The target is a DUF4143 domain-containing protein from Actinomycetes, possibly a single domain of it: MDVILENRQRQVVAIEVKAASTVRSDDFTGLRRVADRLGDDLIAGIVLYTGTSTLPFGDRMRAVPVSALWQL

The starting binder is a nanobody (VHH), numbered sequentially along its chain: QVQLVESGGGVVQPGRSLRLSCAASGSISFITVMGWYRQAPGKQRELVASIFSPAGITNYADSVKGRFTISRDNSKNTMYLQMNSLKPEDTAVYYCYARKLLIGLETLGDGENYWGQGTQVTVSS

The site is largely hydrophobic. The nanobody's CDR1 and CDR2 meet target strand residues including V3, L5, V13 and V17, while several of its side chains gather around target L69 and W70, in a helix, and the terminal L72. All structures and outcomes here come from computation, and none has been measured. Every substitution is in the binder, and each variant is built on and compared with the reference, the best design so far.

What do V33Y and P54T do together? V33 in CDR1 rests against target L69 and W70, and P54 in CDR2 against target V3 and L5.

Result: The predicted loss is large, and the variant has no reliable pose. Tyrosine may crowd the helix, or threonine may unsettle CDR2.

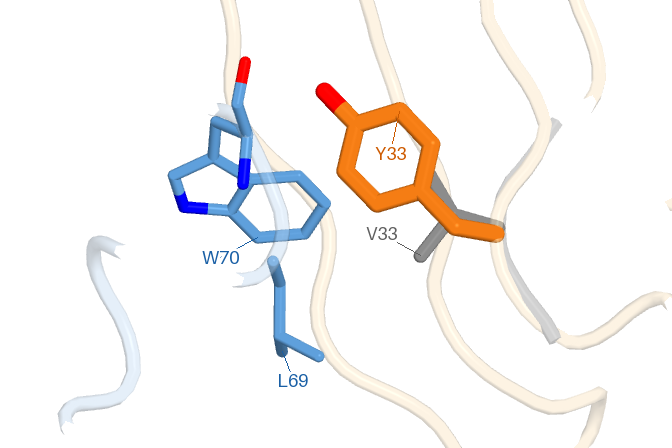
V33Y overlaid on the reference pose near target L69 and W70, with the old side chain gray, the new one orange and target residues blue. Dashes in these pictures mark polar contacts in a single prediction; the discussion ignores those that don't recur across predictions.

How does a variant with T32Y, F52M, A55G and R99I fare? T32 grazes target L5, and A55 grazes target V3 and V17. F52 lies against target L48, L69 and W70, while R99 in CDR3 hydrogen-bonds to the backbone of target L69 and Q71.

Result: The modelled interaction gets much weaker, with an uncertain pose. Losing the central F52 ring is one plausible cause.

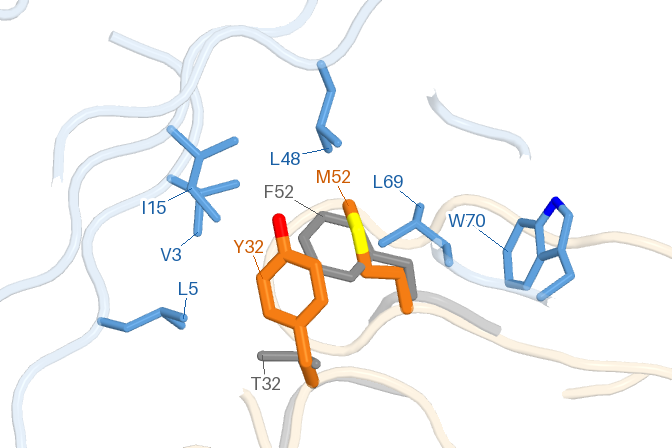
F52M and T32Y overlaid on the reference pose near target L5, L48, L69 and W70.

What follows from P54V, A55I, R99F and I103G? P54 and A55 face target V3, R99 bonds to the target backbone, and I103 in CDR3 has no stable partner.

Result: Affinity is expected to fall sharply. Without a dependable pose, the contacts cannot assign the loss to any one substitution.

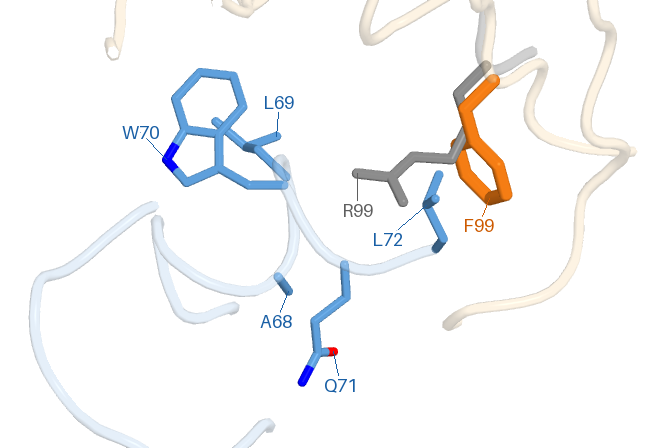
R99F overlaid on the reference pose beside target residues A68 to L72.

What about R99M alone, which replaces the arginine bonded to target L69 and Q71 with a flexible nonpolar chain?

Result: This is a predicted loss. The pose moves, M99 meets target L72, and binder L108 reaches target I43. That packing apparently fails to repay the lost hydrogen bonds.

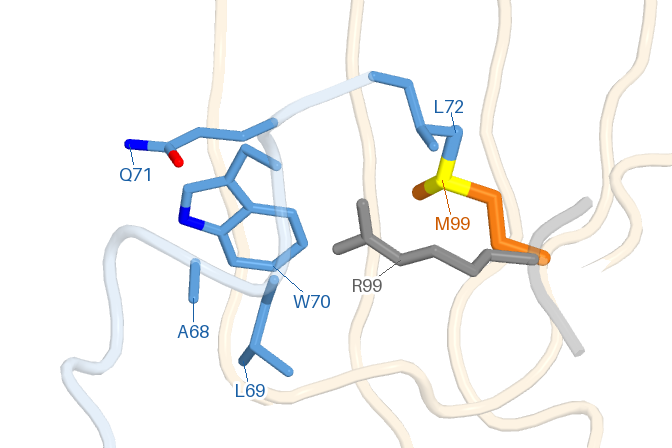
R99M beside target residues A68 to L72.

Do I57F and D110E change anything? I57 in CDR2 contacts target V17 and W70, whereas D110 in CDR3 has no lasting contact.

Result: Predicted affinity is about the same, so the reference stays. F57 adds target V66, binder L101 reaches target V13, and E110 remains free. Position 57 seems to tolerate a larger hydrophobe.

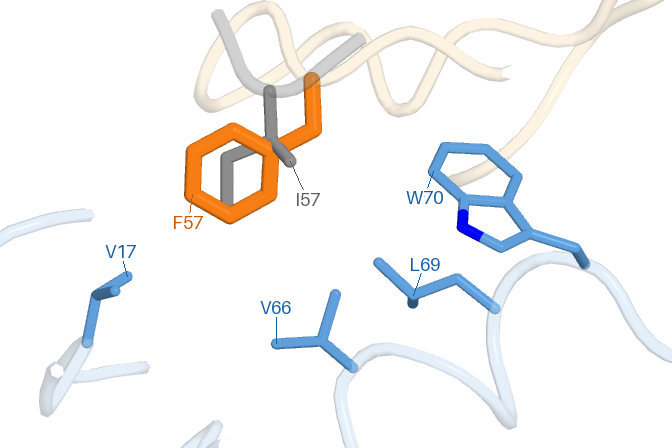
I57F near target V17, V66, L69 and W70.

What happens with V33R and I51T? V33 sits against target L69 and W70, and I51 in CDR2 only skims W70.

Result: A large predicted loss follows, and the binder cannot be placed reliably. A long, charged arginine probably suits this nonpolar spot poorly, though I51T may contribute.

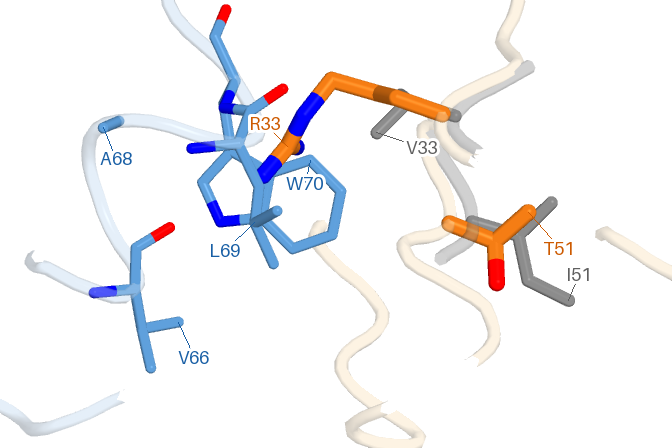
V33R and I51T overlaid on the reference pose near target L69 and W70.

How do F30G, A55I, I103A and D110S combine? F30 in CDR1 covers target L5, E6, N7 and V13. A55 brushes target V3 and V17, while I103 and D110 have no regular partners.

Result: The modelled interaction is essentially unchanged, and the reference stays. G30 loses the ring's contacts and binder Y97 leaves target L72. However, I55 fits against target V3 and V17, and A103 grazes target N7, Q11 and I43, so gains and losses may cancel.

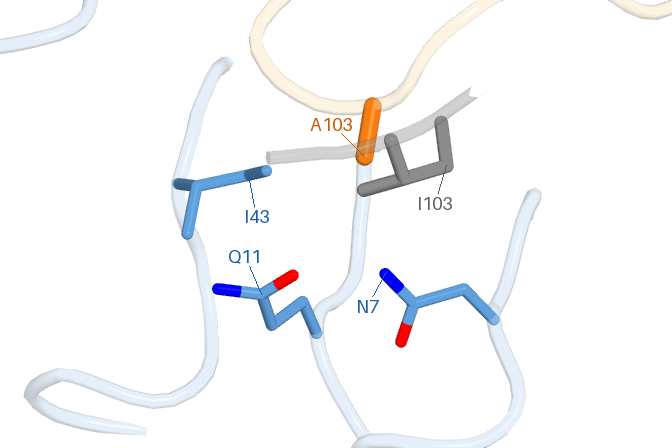
I103A near target N7, Q11 and I43, with the old binder overlaid on the new pose.

Does T58I matter, at a CDR2 position that only brushes target W70?

Result: No real change is predicted, and the substitution is not kept. Isoleucine is just as peripheral, so its nonpolar surface probably goes unused.

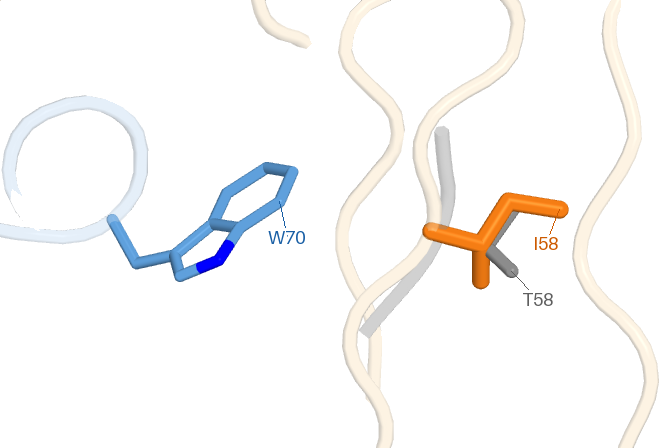
T58I near target W70.

And N59L, where the CDR2 asparagine lies directly against target W70?

Result: It is expected to reduce affinity, and the pose becomes uncertain. Leucine might seem a natural partner for tryptophan, but the polar amide may better suit a partly exposed edge.

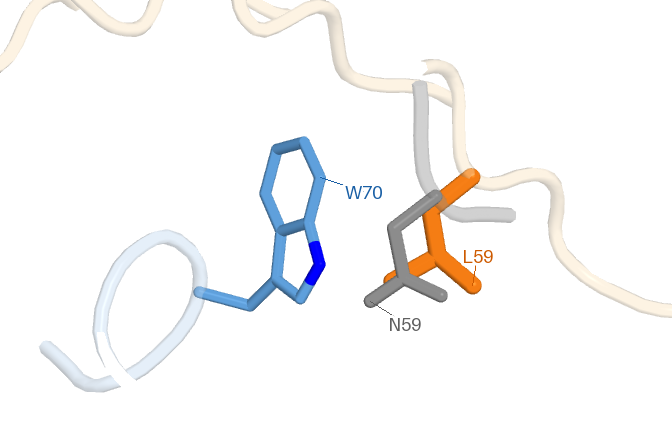
N59L near target W70.

What comes of S50Y, F52D, A55N and R99Y? S50 in CDR2 touches target W70, F52 contacts target L48, L69 and W70, A55 skims target V3 and V17, and R99 bonds to the target backbone.

Result: The modelled interaction gets far weaker, leaving no trustworthy pose. A charge in the hydrophobic centre and extra bulk at position 50 are both suspects.

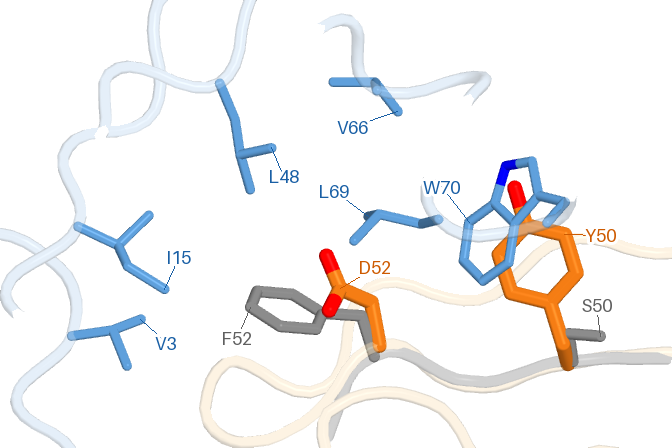
F52D and S50Y overlaid on the reference pose near target L48, L69 and W70.

What is the effect of F52T with P54I? F52 reaches target L48, L69 and W70, and P54 touches target V3 and L5.

Result: Predicted affinity drops steeply, and the placement is unreliable. Threonine may leave a gap where the ring was, and isoleucine lacks proline's rigidity, but their effects cannot be separated.

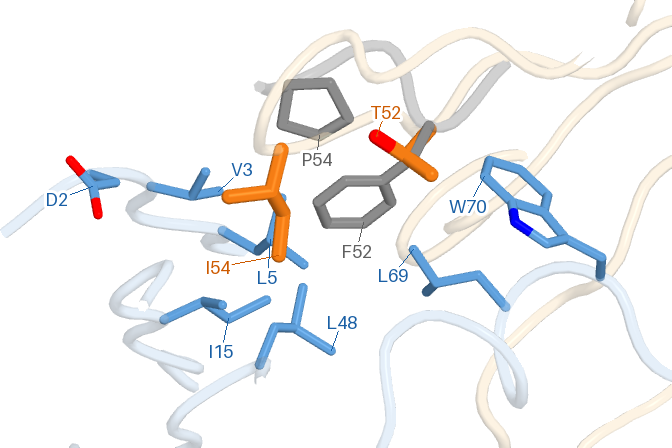
F52T and P54I overlaid on the reference pose near target V3, L5, L69 and W70.

What about I28T in CDR1 with I103A, L105F and G109T in CDR3? None of the old residues contacts the target consistently.

Result: This is a predicted gain, and the variant becomes the reference with all four substitutions. F105 meets target V13 and T109 meets target A68, while T28 and A103 have no stable contact. CDR3 probably helps by covering more nonpolar surface, though no substitution is isolated here.

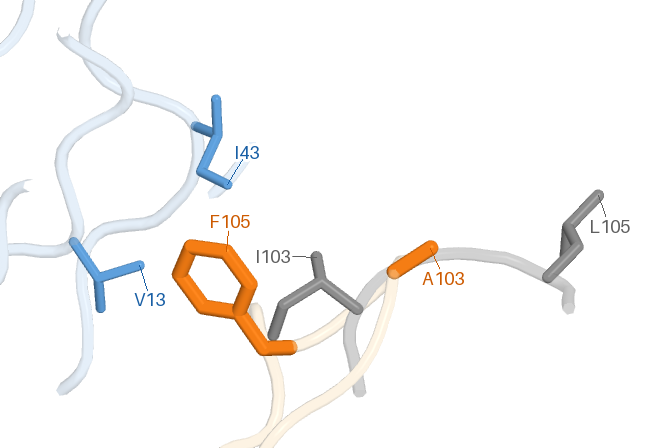
L105F and I103A near target V13 and I43, with the old binder overlaid on the new pose.

How does A55V fare, enlarging the alanine that grazes target V3 and V17?

Result: The modelled interaction holds level, so A55 stays. Valine makes fuller contact with both, and binder I57 reaches target V66. The contacts do not explain why this brings no benefit.

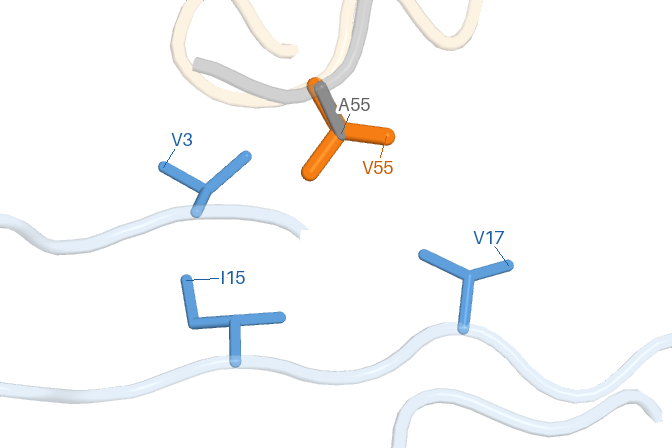
A55V near target V3, I15 and V17.

What do T58I and R99F do together? T58 skims target W70, and R99 hydrogen-bonds to the backbone of target L69 and Q71.

Result: The pair is expected to enhance affinity, and both enter the reference. F99, V33 and T109 now contact target L72, while binder Y37, Y97 and W115 leave it. I58 remains peripheral and was neutral alone earlier, which points to F99. A rigid ring may seat L72 better than methionine did, although the binder around it has also changed.

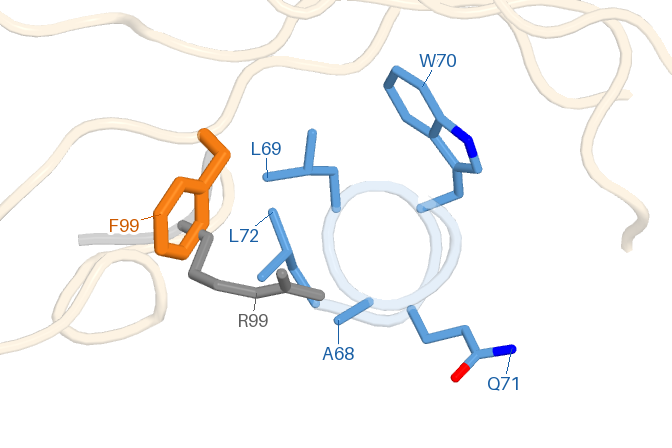
R99F beside target residues A68 to L72.

What does F30L do, now that F30 only brushes target E6?

Result: The modelled interaction gets stronger, and L30 is carried forward. Leucine makes the same light contact, and binder P54 loses target L5, so the contacts do not account for the gain.

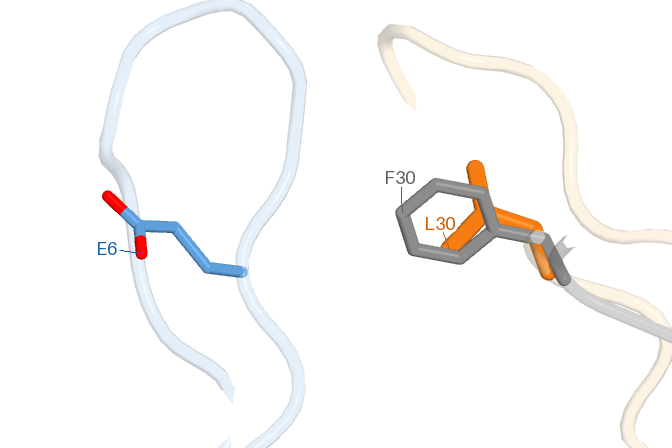
F30L near target E6.

What follows from N113G, which removes a CDR3 side chain that grazes target L72?

Result: A predicted gain makes this the reference. G113 has no steady partner, but binder Y97 returns to target L72 and hydrogen-bonds to its backbone. Glycine may supply the room or flexibility this requires.

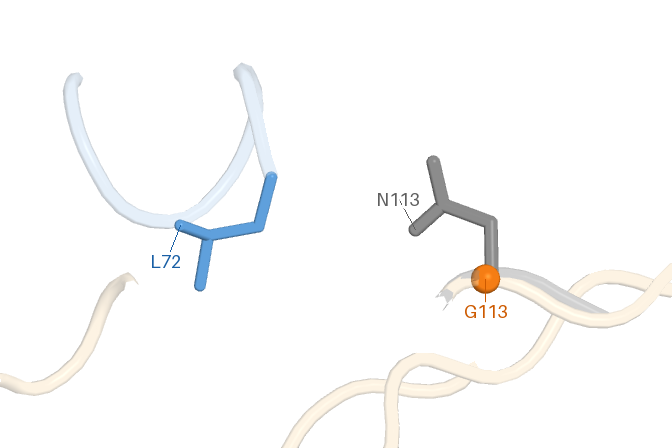
N113G near target L72.

How does V33K fare, putting a lysine where valine rests against target W70?

Result: It is expected to reduce affinity, so V33 stays. K33 contacts target W70 and L72 and hydrogen-bonds to the backbone of both. Partly burying its charge probably costs more than those bonds return, consistent with the variant carrying arginine here.

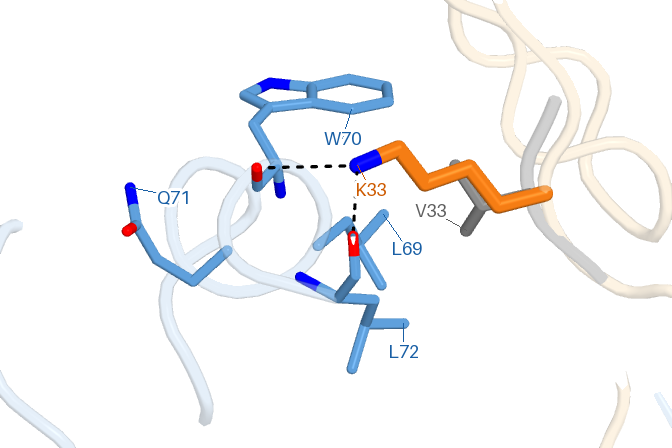
V33K beside target residues L69 to L72.

What happens with F105T? In the current reference, F105 covers target L5, E6, N7 and V13, as F30 did at the start, and its backbone hydrogen-bonds to N7.

Result: The predicted loss is large, and F105 stays. T105 merely skims target V13, I43 and A44, and binder A103 loses its packing and backbone hydrogen bond with target R8. Binder E106 gains a salt bridge to target R62, T107 also meets R62, and P54 regains target L5, but these do not compensate. The ring probably anchors the loop.

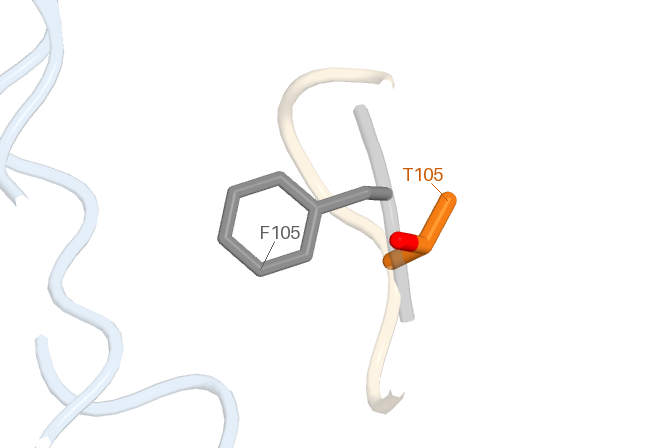
F105T, with the old binder overlaid on the new pose and no target residue close enough to be drawn.

What does F99R do, putting the original arginine in place of the ring against target L72?

Result: The modelled interaction gets much weaker, so F99 stays. Arginine recovers its bonds to target L69 and Q71, but the pose shifts. Binder L30, T32 and Y37 gain contacts, while I57 leaves target V66, and the hydrogen bonds from Y97 to target L72 and from A103 to target R8 disappear. F99 therefore seems to support the wider arrangement.

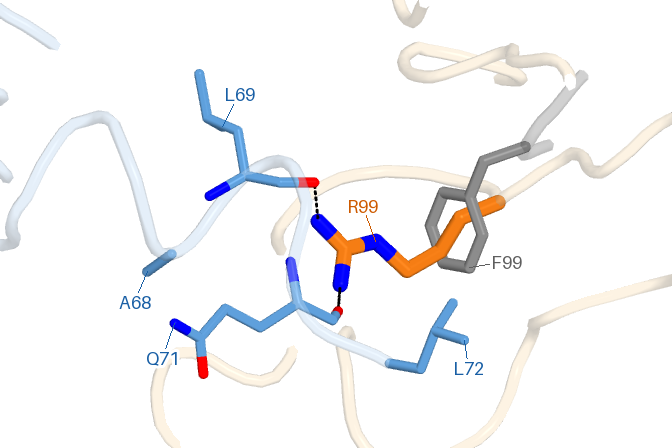
F99R near target A68, L69, Q71 and L72.

The best design carries I28T, F30L, T58I, R99F, I103A, L105F, G109T and N113G. It has a confidently modelled interface and a large predicted gain over the start.

Its sequence is: QVQLVESGGGVVQPGRSLRLSCAASGSTSLITVMGWYRQAPGKQRELVASIFSPAGIINYADSVKGRFTISRDNSKNTMYLQMNSLKPEDTAVYYCYAFKLLAGFETLTDGEGYWGQGTQVTVSS

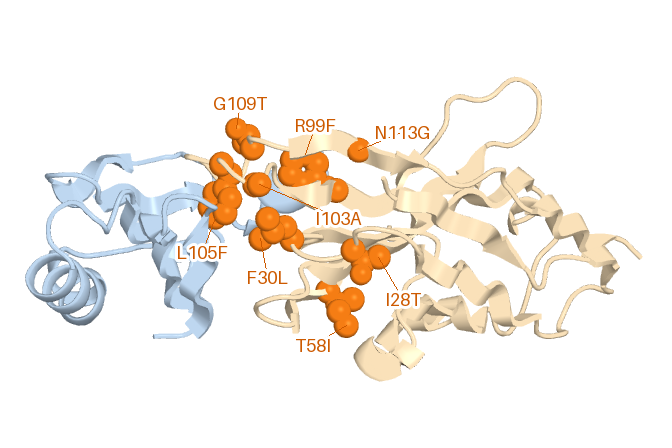
The final complex, with the target pale blue, the binder pale orange and side chains that differ from the start as orange spheres.

For this target, the predictions favor hydrophobic coverage supported by hydrogen bonds to its backbone. Around target W70, they favor a compact nonpolar V33, an aromatic F52, a hydrophobe at 57, and the small polar S50 and N59, with P54 against target V3. The evidence for S50, F52 and P54 comes only from combined substitutions.

At target L72, they favor phenylalanine at binder position 99, joined by Y97 and T109, with glycine at 113. Along the target's first strand, they favor an aromatic at 105 over L5 to N7 and V13. Binder A103 pairs with the backbone of target R8, and binder L108 covers target I15 and I46.

The predictions disfavor a charge at 33, leucine at 59, a small polar residue at 105, and methionine or arginine in place of the ring at 99. Extra bulk at 55 or 57 brings no predicted benefit, and a new hydrogen bond or salt bridge is not expected to help if it disrupts the hydrophobic fit.